Biochemist: The target is the protein PBDC1 homolog from Dikarya: MDPIQSMSTSGGQLPAGMSAEETTNLEDEKQMEKQFAVKTVQHLETYWAILERVRGSTLRLTKLDDDIYEHLKTDFPEFDPAAVIDEDEMKSKTGKERWRKFMMAYEKKVEDYNFGTMLRNSPKVEYEQDTTLFVPRMQFYAVEIARNKSGLNDWIFEKAEAEKAKGK

The starting design is a 67-residue minibinder: MSEEEELRAVRALVDEVAREVERQSGKPRRSRRSRRLVEYFVFVLYRFAKKKFGPGPLFRHLPRHFQ

Computed backbone of the complex, before any changes:
Amino acid sequence: MDPIQSMSTSGGQLPAGMSAEETTNLEDEKQMEKQFAVKTVQHLETYWAILERVRGSTLRLTKLDDDIYEHLKTDFPEFDPAAVIDEDEMKSKTGKERWRKFMMAYEKKVEDYNFGTMLRNSPKVEYEQDTTLFVPRMQFYAVEIARNKSGLNDWIFEKAEAEKAKGK
Amino acid sequence: MSEEEELRAVRALVDEVAREVERQSGKPRRSRRSRRLVEYFVFVLYRFAKKKFGPGPLFRHLPRHFQ
Repeated sequence: MDPIQSMSTSGGQLPAGMSAEETTNLEDEKQMEKQFAVKTVQHLETYWAILERVRGSTLRLTKLDDDIYEHLKTDFPEFDPAAVIDEDEMKSKTGKERWRKFMMAYEKKVEDYNFGTMLRNSPKVEYEQDTTLFVPRMQFYAVEIARNKSGLNDWIFEKAEAEKAKGK
Repeated sequence: MSEEEELRAVRALVDEVAREVERQSGKPRRSRRSRRLVEYFVFVLYRFAKKKFGPGPLFRHLPRHFQ
């Protein structure tokens, strides 16, 4: 499924007469934030759909996966990809500074390196209201790369295959 | 604005985002999953923005990136 790149509300040509002068800063910011939410949800749906079609252990998320994984092990030697993420520790002053330092290494290497996204607090759960964390994209990549390389997301594929075997 | 009014505005935003996601995808399949993801994302953004900017007549912006 190709990503949606247009912000057009009509799905066709933009109306004649639309100009930057006819929009307010508030309307522009509101539309950009809505489109950010739309794009982020679409990316997560695409990622989940991919995990349902291939084992995560075979999946690459970026061109830099190996570098990111080694960097994670260096900066977070205590990190266990199977563990439930401690949100209070992550959001502590120290935790936030550690992740900020980590992500800043990719400022010129990964597009949208600091955009917010959702991360499951455990590889064993689906996205639910009480299992989701709002994190920088680089934290999402680091954790999900580690989960994938450890085979911890492979159950998503196995579950989808079992569902197909039962229903069609 | 009361907390109840803020939550109603957040739910209205959820509806708007969910409709736009479905419209752009052209796929009705997994609409329940898509809507749930929209709810989780919009609510997590709301909590993040409220913590960062405090309450107001609607949270001012959905945060898009970390600094």

Where do they meet?

Structural biologist: None of these binders has been made or tested; structures and binding effects alike are predictions. The binder's first helix lies along target K34, A37 and V38. Its second covers a hydrophobic patch around target F36, M118 and F134, and its tail reaches target N114 and G116.

Biochemist: Would you call the F41V, F48Y mutant a stronger or weaker binder?

Structural biologist: Much stronger, by prediction, and it becomes the baseline. In the second helix, valine keeps the phenylalanine's contacts with target T40, V41 and M118 but gives up others, including F36 and F134. Either ring at binder position 48 rests on target F134. The binder shifts, bringing its F43 against target Q129. Less bulk may let the helix settle, though neither mutation is assessed alone.

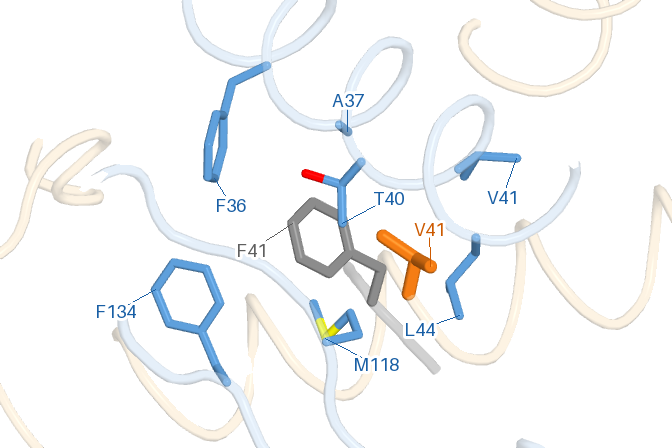
F41V, old side chain gray and new orange, with target residues including F36, T40, V41, M118 and F134 in blue. Throughout, dashed lines are the polar contacts of just the one model drawn; some don't hold up in repeat predictions, and the text doesn't count them.

Biochemist: Will the target be bound less tightly after L58P?

Structural biologist: No, about equally tightly in the model, so the baseline stays. This loop leucine only grazes target E33, and proline makes no lasting contact, so there seems little to lose.

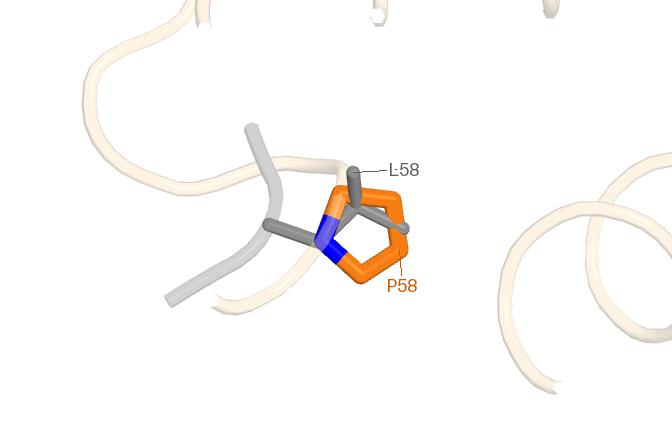
L58P, with no target residue near enough to draw.

Biochemist: Would swapping the baseline for the L13Y, Y48F mutant improve our hit?

Structural biologist: No, it's a predicted setback. In the first helix, tyrosine keeps leucine's contact with target K34 and adds hydrogen bonds to the backbone of E33 and K34. Binder position 48 loses its hydroxyl but still meets target F134. A salt bridge from binder R47 to target E87 disappears, but it also does with L58P, so the contacts leave this unexplained.

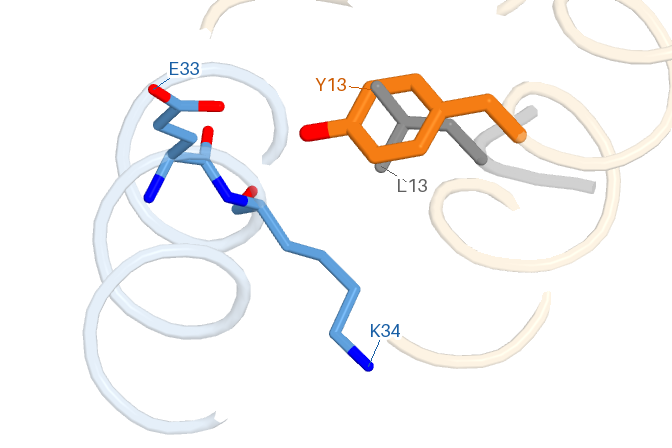
L13Y beside target E33 and K34.

Biochemist: Describe how the Y40A, R60Q mutant binds compared with the baseline.

Structural biologist: It is predicted to bind more tightly, and both mutations carry forward. Second-helix Y40 lies across target Y127, E128 and Q129, whereas alanine touches only E128. Binder loop position 60 loses a backbone hydrogen bond to target E33. However, binder E16, R29 and R36 gain salt bridges to target K34, E45 and E126, respectively, which may outweigh the losses.

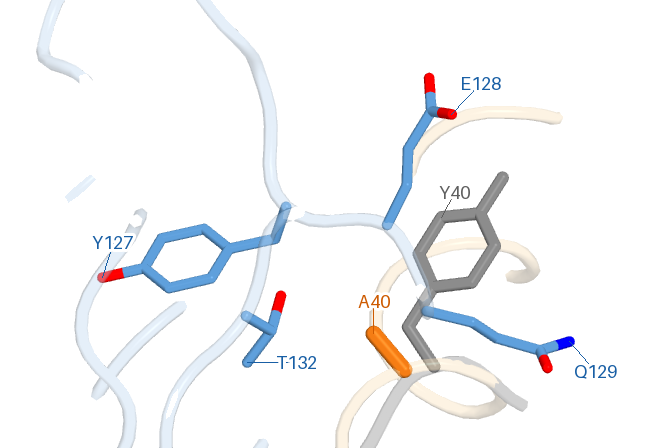
Y40A with target Y127, E128, Q129 and T132.

Biochemist: In the model, does E16Y tighten or loosen the complex?

Structural biologist: Neither; the modelled affinity is about the same, and the baseline stands. This first-helix position trades its salt bridge with target K34 for packing against that lysine, whose long side chain can suit an acid or a ring.

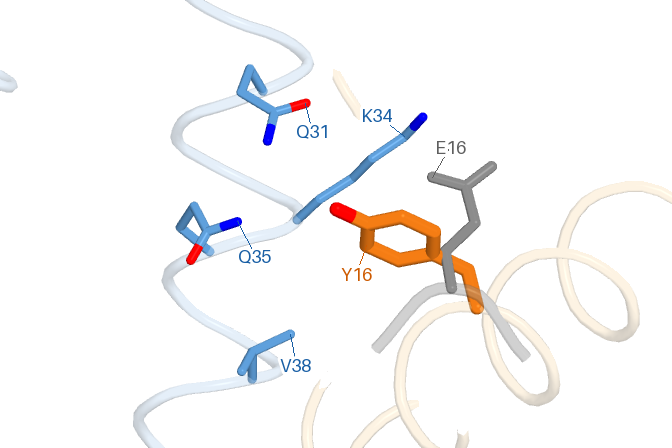
E16Y with target Q31, K34, Q35 and V38.

Biochemist: After Q24V and E39Y, how well does this binder bind?

Structural biologist: Less well, the prediction suggests. First-helix Q24 hydrogen-bonds to target Q42, which valine's side chain cannot do. Second-helix position 39 only brushes target Q129 either way. The missing bond is a plausible cause, although the mutations aren't separated.

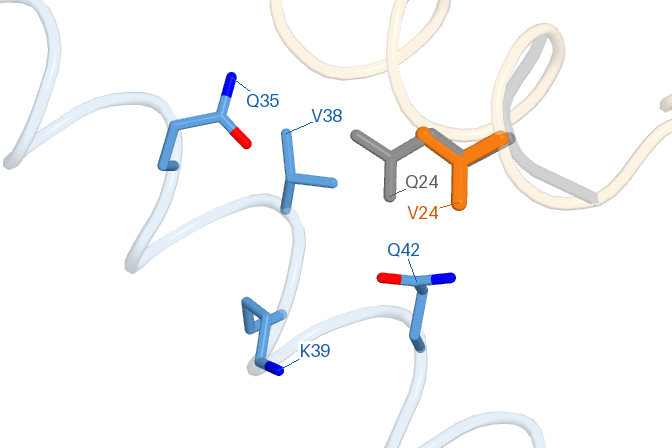
Q24V with target Q35, V38, K39 and Q42.

Biochemist: Would L13D with V17Y make a stronger or weaker binder?

Structural biologist: A far weaker one, as computed. In the first helix, aspartate abandons leucine's packing on target K34, while tyrosine leaves valine's seat on target A37 and V38 for K34 and the E33 backbone. Binder E16, E20 and Q24 lose contacts too, suggesting that the added charge, bulk or both disturb this helix's fit.

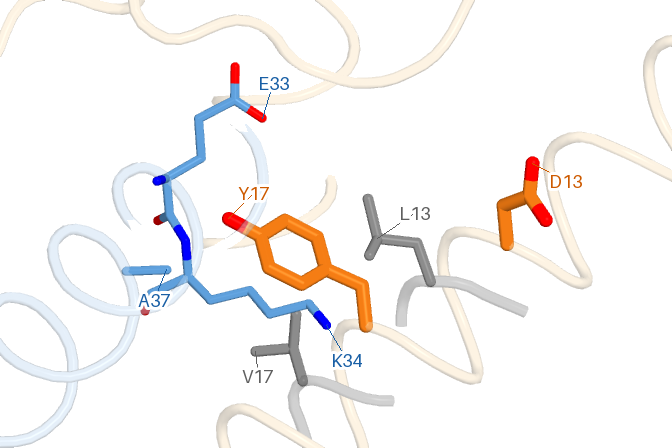
V17Y and L13D near target E33, K34 and A37, with the old binder laid onto the new pose.

Biochemist: Will the target be held less tightly after V17M and F43D?

Structural biologist: Yes, much less tightly in the model. Methionine still meets target A37 and V38, and the second-helix aspartate still meets target Q129, so those contacts don't explain it. Binder L13, Q24 and R29 lose interactions, perhaps through crowding at position 17 or a new negative charge near the target's acidic loop.

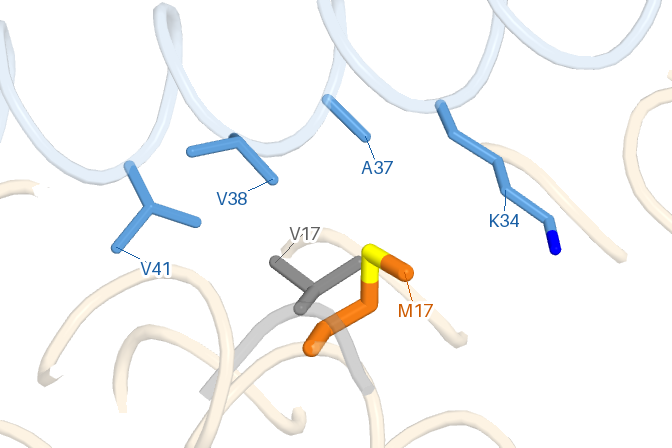
V17M with target K34, A37, V38 and V41.

Biochemist: Would the V17P, H65N mutant improve on the baseline?

Structural biologist: No, a large setback is predicted. Proline loses valine's hold on target A37 and V38, and the binder shifts. In the tail, asparagine keeps histidine's contacts with target N114 and F115. Proline disrupts helical hydrogen bonding, making it the likelier culprit.

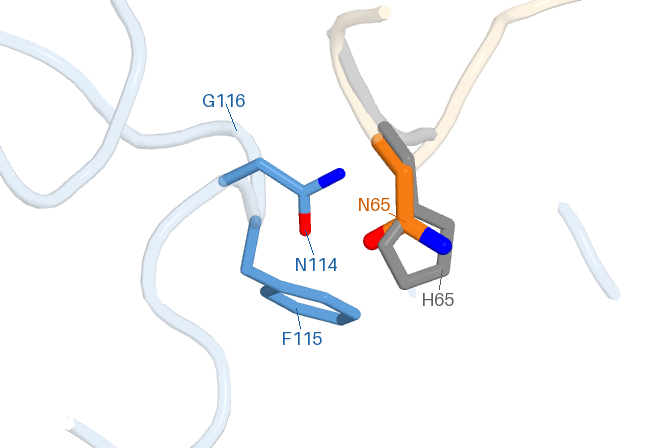
H65N with target N114, F115 and G116.

Biochemist: How does the E16F, L62K mutant compare with the baseline?

Structural biologist: It is expected to bind about as well, and isn't kept. A ring again replaces the salt bridge to target K34 with packing. In the binder's loop, lysine loses leucine's packing on target E33 but retains the backbone hydrogen bond, which needs no particular side chain.

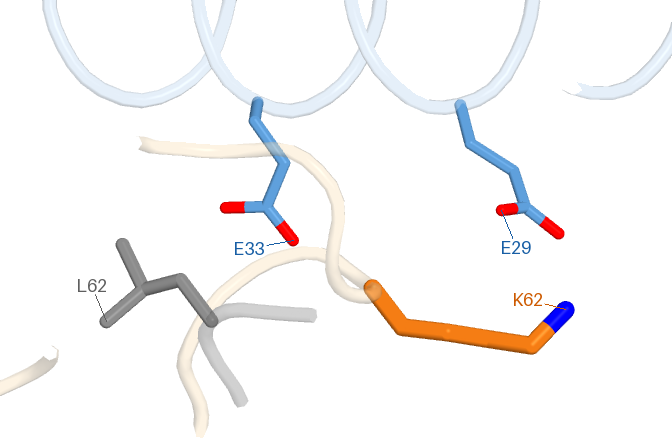
L62K near target E29 and E33, with the old binder laid onto the new pose.

Biochemist: Do V44A and F66I tighten or loosen the modelled complex?

Structural biologist: Neither, so the baseline stays. Second-helix alanine keeps valine's contacts with target M118 and T132 but loses F134. In the tail, isoleucine loses target M103 yet still covers F134, V135 and P136. New contacts from binder A40 and R47 may compensate.

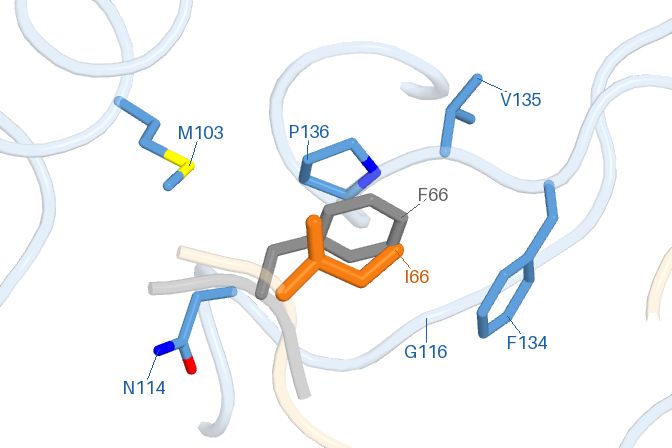
F66I with target M103, N114, G116, F134, V135 and P136.

Biochemist: How well does it bind after R64A and F66L?

Structural biologist: Probably about as well as before, going by the prediction. Alanine gives up arginine's packing on target M32 and F36 and the backbone bond to G116. Leucine retains only target F134, V135 and P136. The tail seems to have contacts to spare, but neither mutation is kept.

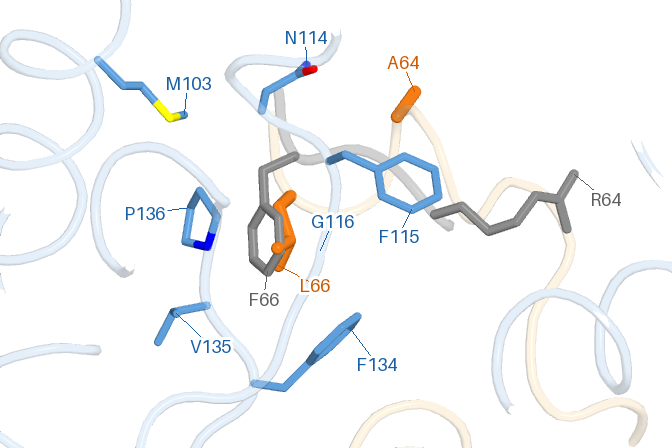
F66L and R64A with target residues including N114, G116, F134 and P136.

Biochemist: With L45V, would you call the binder stronger or weaker?

Structural biologist: Weaker, by prediction. This second-helix leucine reaches target F36, A37, M118 and F134, while valine reaches only F36. The shorter side chain probably leaves the hydrophobic patch underfilled.

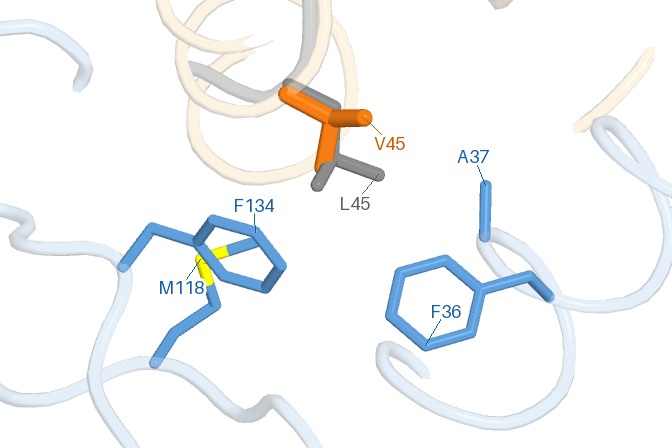
L45V with target F36, A37, M118 and F134.

Biochemist: Will R47K leave the target less tightly bound?

Structural biologist: No, computed binding is about equal, and the baseline holds. Lysine loses this second-helix arginine's hydrogen bond to target Q129. That bond may be worth little, since water competes for such polar groups.

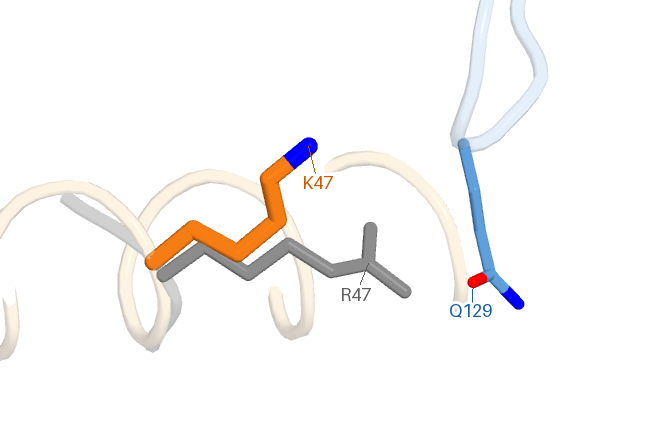
R47K beside target Q129.

Biochemist: Would switching to Q60A with L62K improve our hit?

Structural biologist: No, the model calls it a lateral change. Binder position 60 goes from skimming target E33 to skimming E29. Position 62 still touches target E33 but loses its backbone bond, while binder F59 gains contact with target A37. This loop appears adaptable.

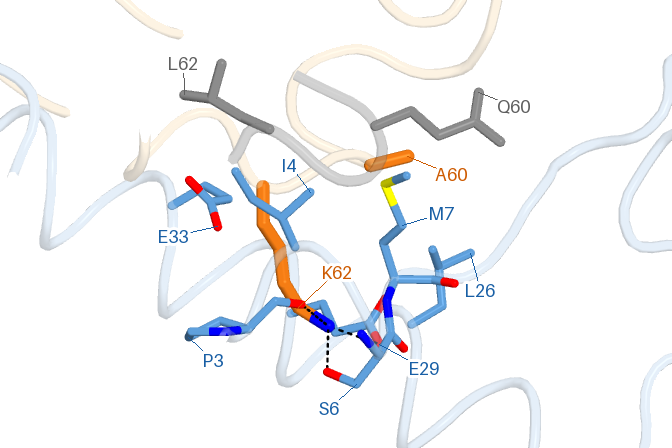
L62K and Q60A with target residues including L26, E29 and E33.

Biochemist: Describe how the S34F mutant binds relative to the baseline.

Structural biologist: More tightly, as predicted, so it becomes the baseline. The second-helix serine's hydrogen bond to target E45 gives way to a ring lying against that glutamate. Binder R29 and V21 gain packing on target E45 and Q42, respectively. The broader contact plausibly outweighs the lost bond.

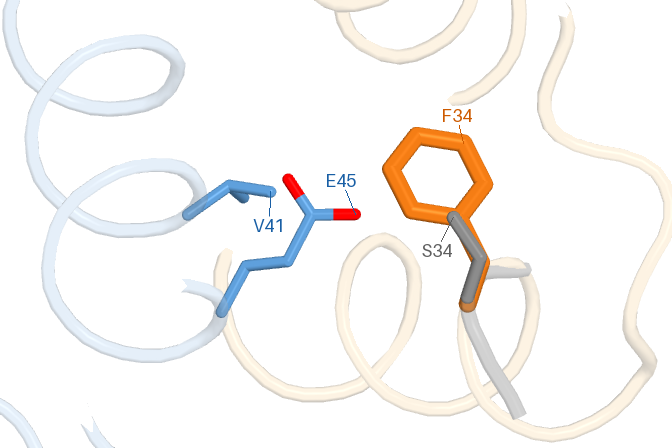
S34F with target V41 and E45.

Biochemist: Which design comes out best overall?

Structural biologist: The one carrying S34F, Y40A, F41V, F48Y and R60Q, predicted to bind far better than the start: MSEEEELRAVRALVDEVAREVERQSGKPRRSRRFRRLVEAVVFVLYRYAKKKFGPGPLFQHLPRHFQ

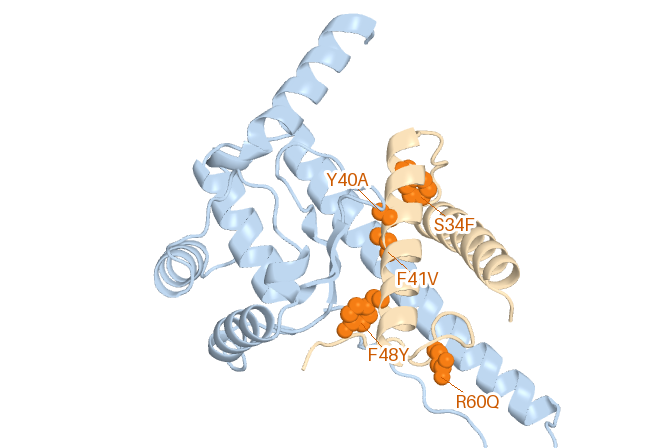
The whole final complex, target pale blue and binder pale orange, with side chains that differ from the start as orange spheres.

Biochemist: So what does this target want from a binder?

Structural biologist: The predictions favor a second helix with carefully sized hydrophobic side chains. The clearest evidence is for binder L45, long enough to span target F36, M118 and F134, and binder F34 against target E45. Small A40 and V41 and aromatic Y48 also feature in the favored binder, though each arrives in a double mutant. Around them, binder arginines pair with target E45, E52, E126 and E128.

On the first helix, the predictions favor nonpolar L13 against target K34, compact V17 against target A37 and V38, and a hydrogen-bonding Q24, again judging from paired mutations. Binder positions 16, 47, 58, 60, 62 and 64 tolerate the substitutions tried, and 44 and 66 accept smaller hydrophobic residues. The predictions argue against shortening binder L45 and, with less certainty about the cause, against aspartate at 13 or 43 and bulk or proline at 17.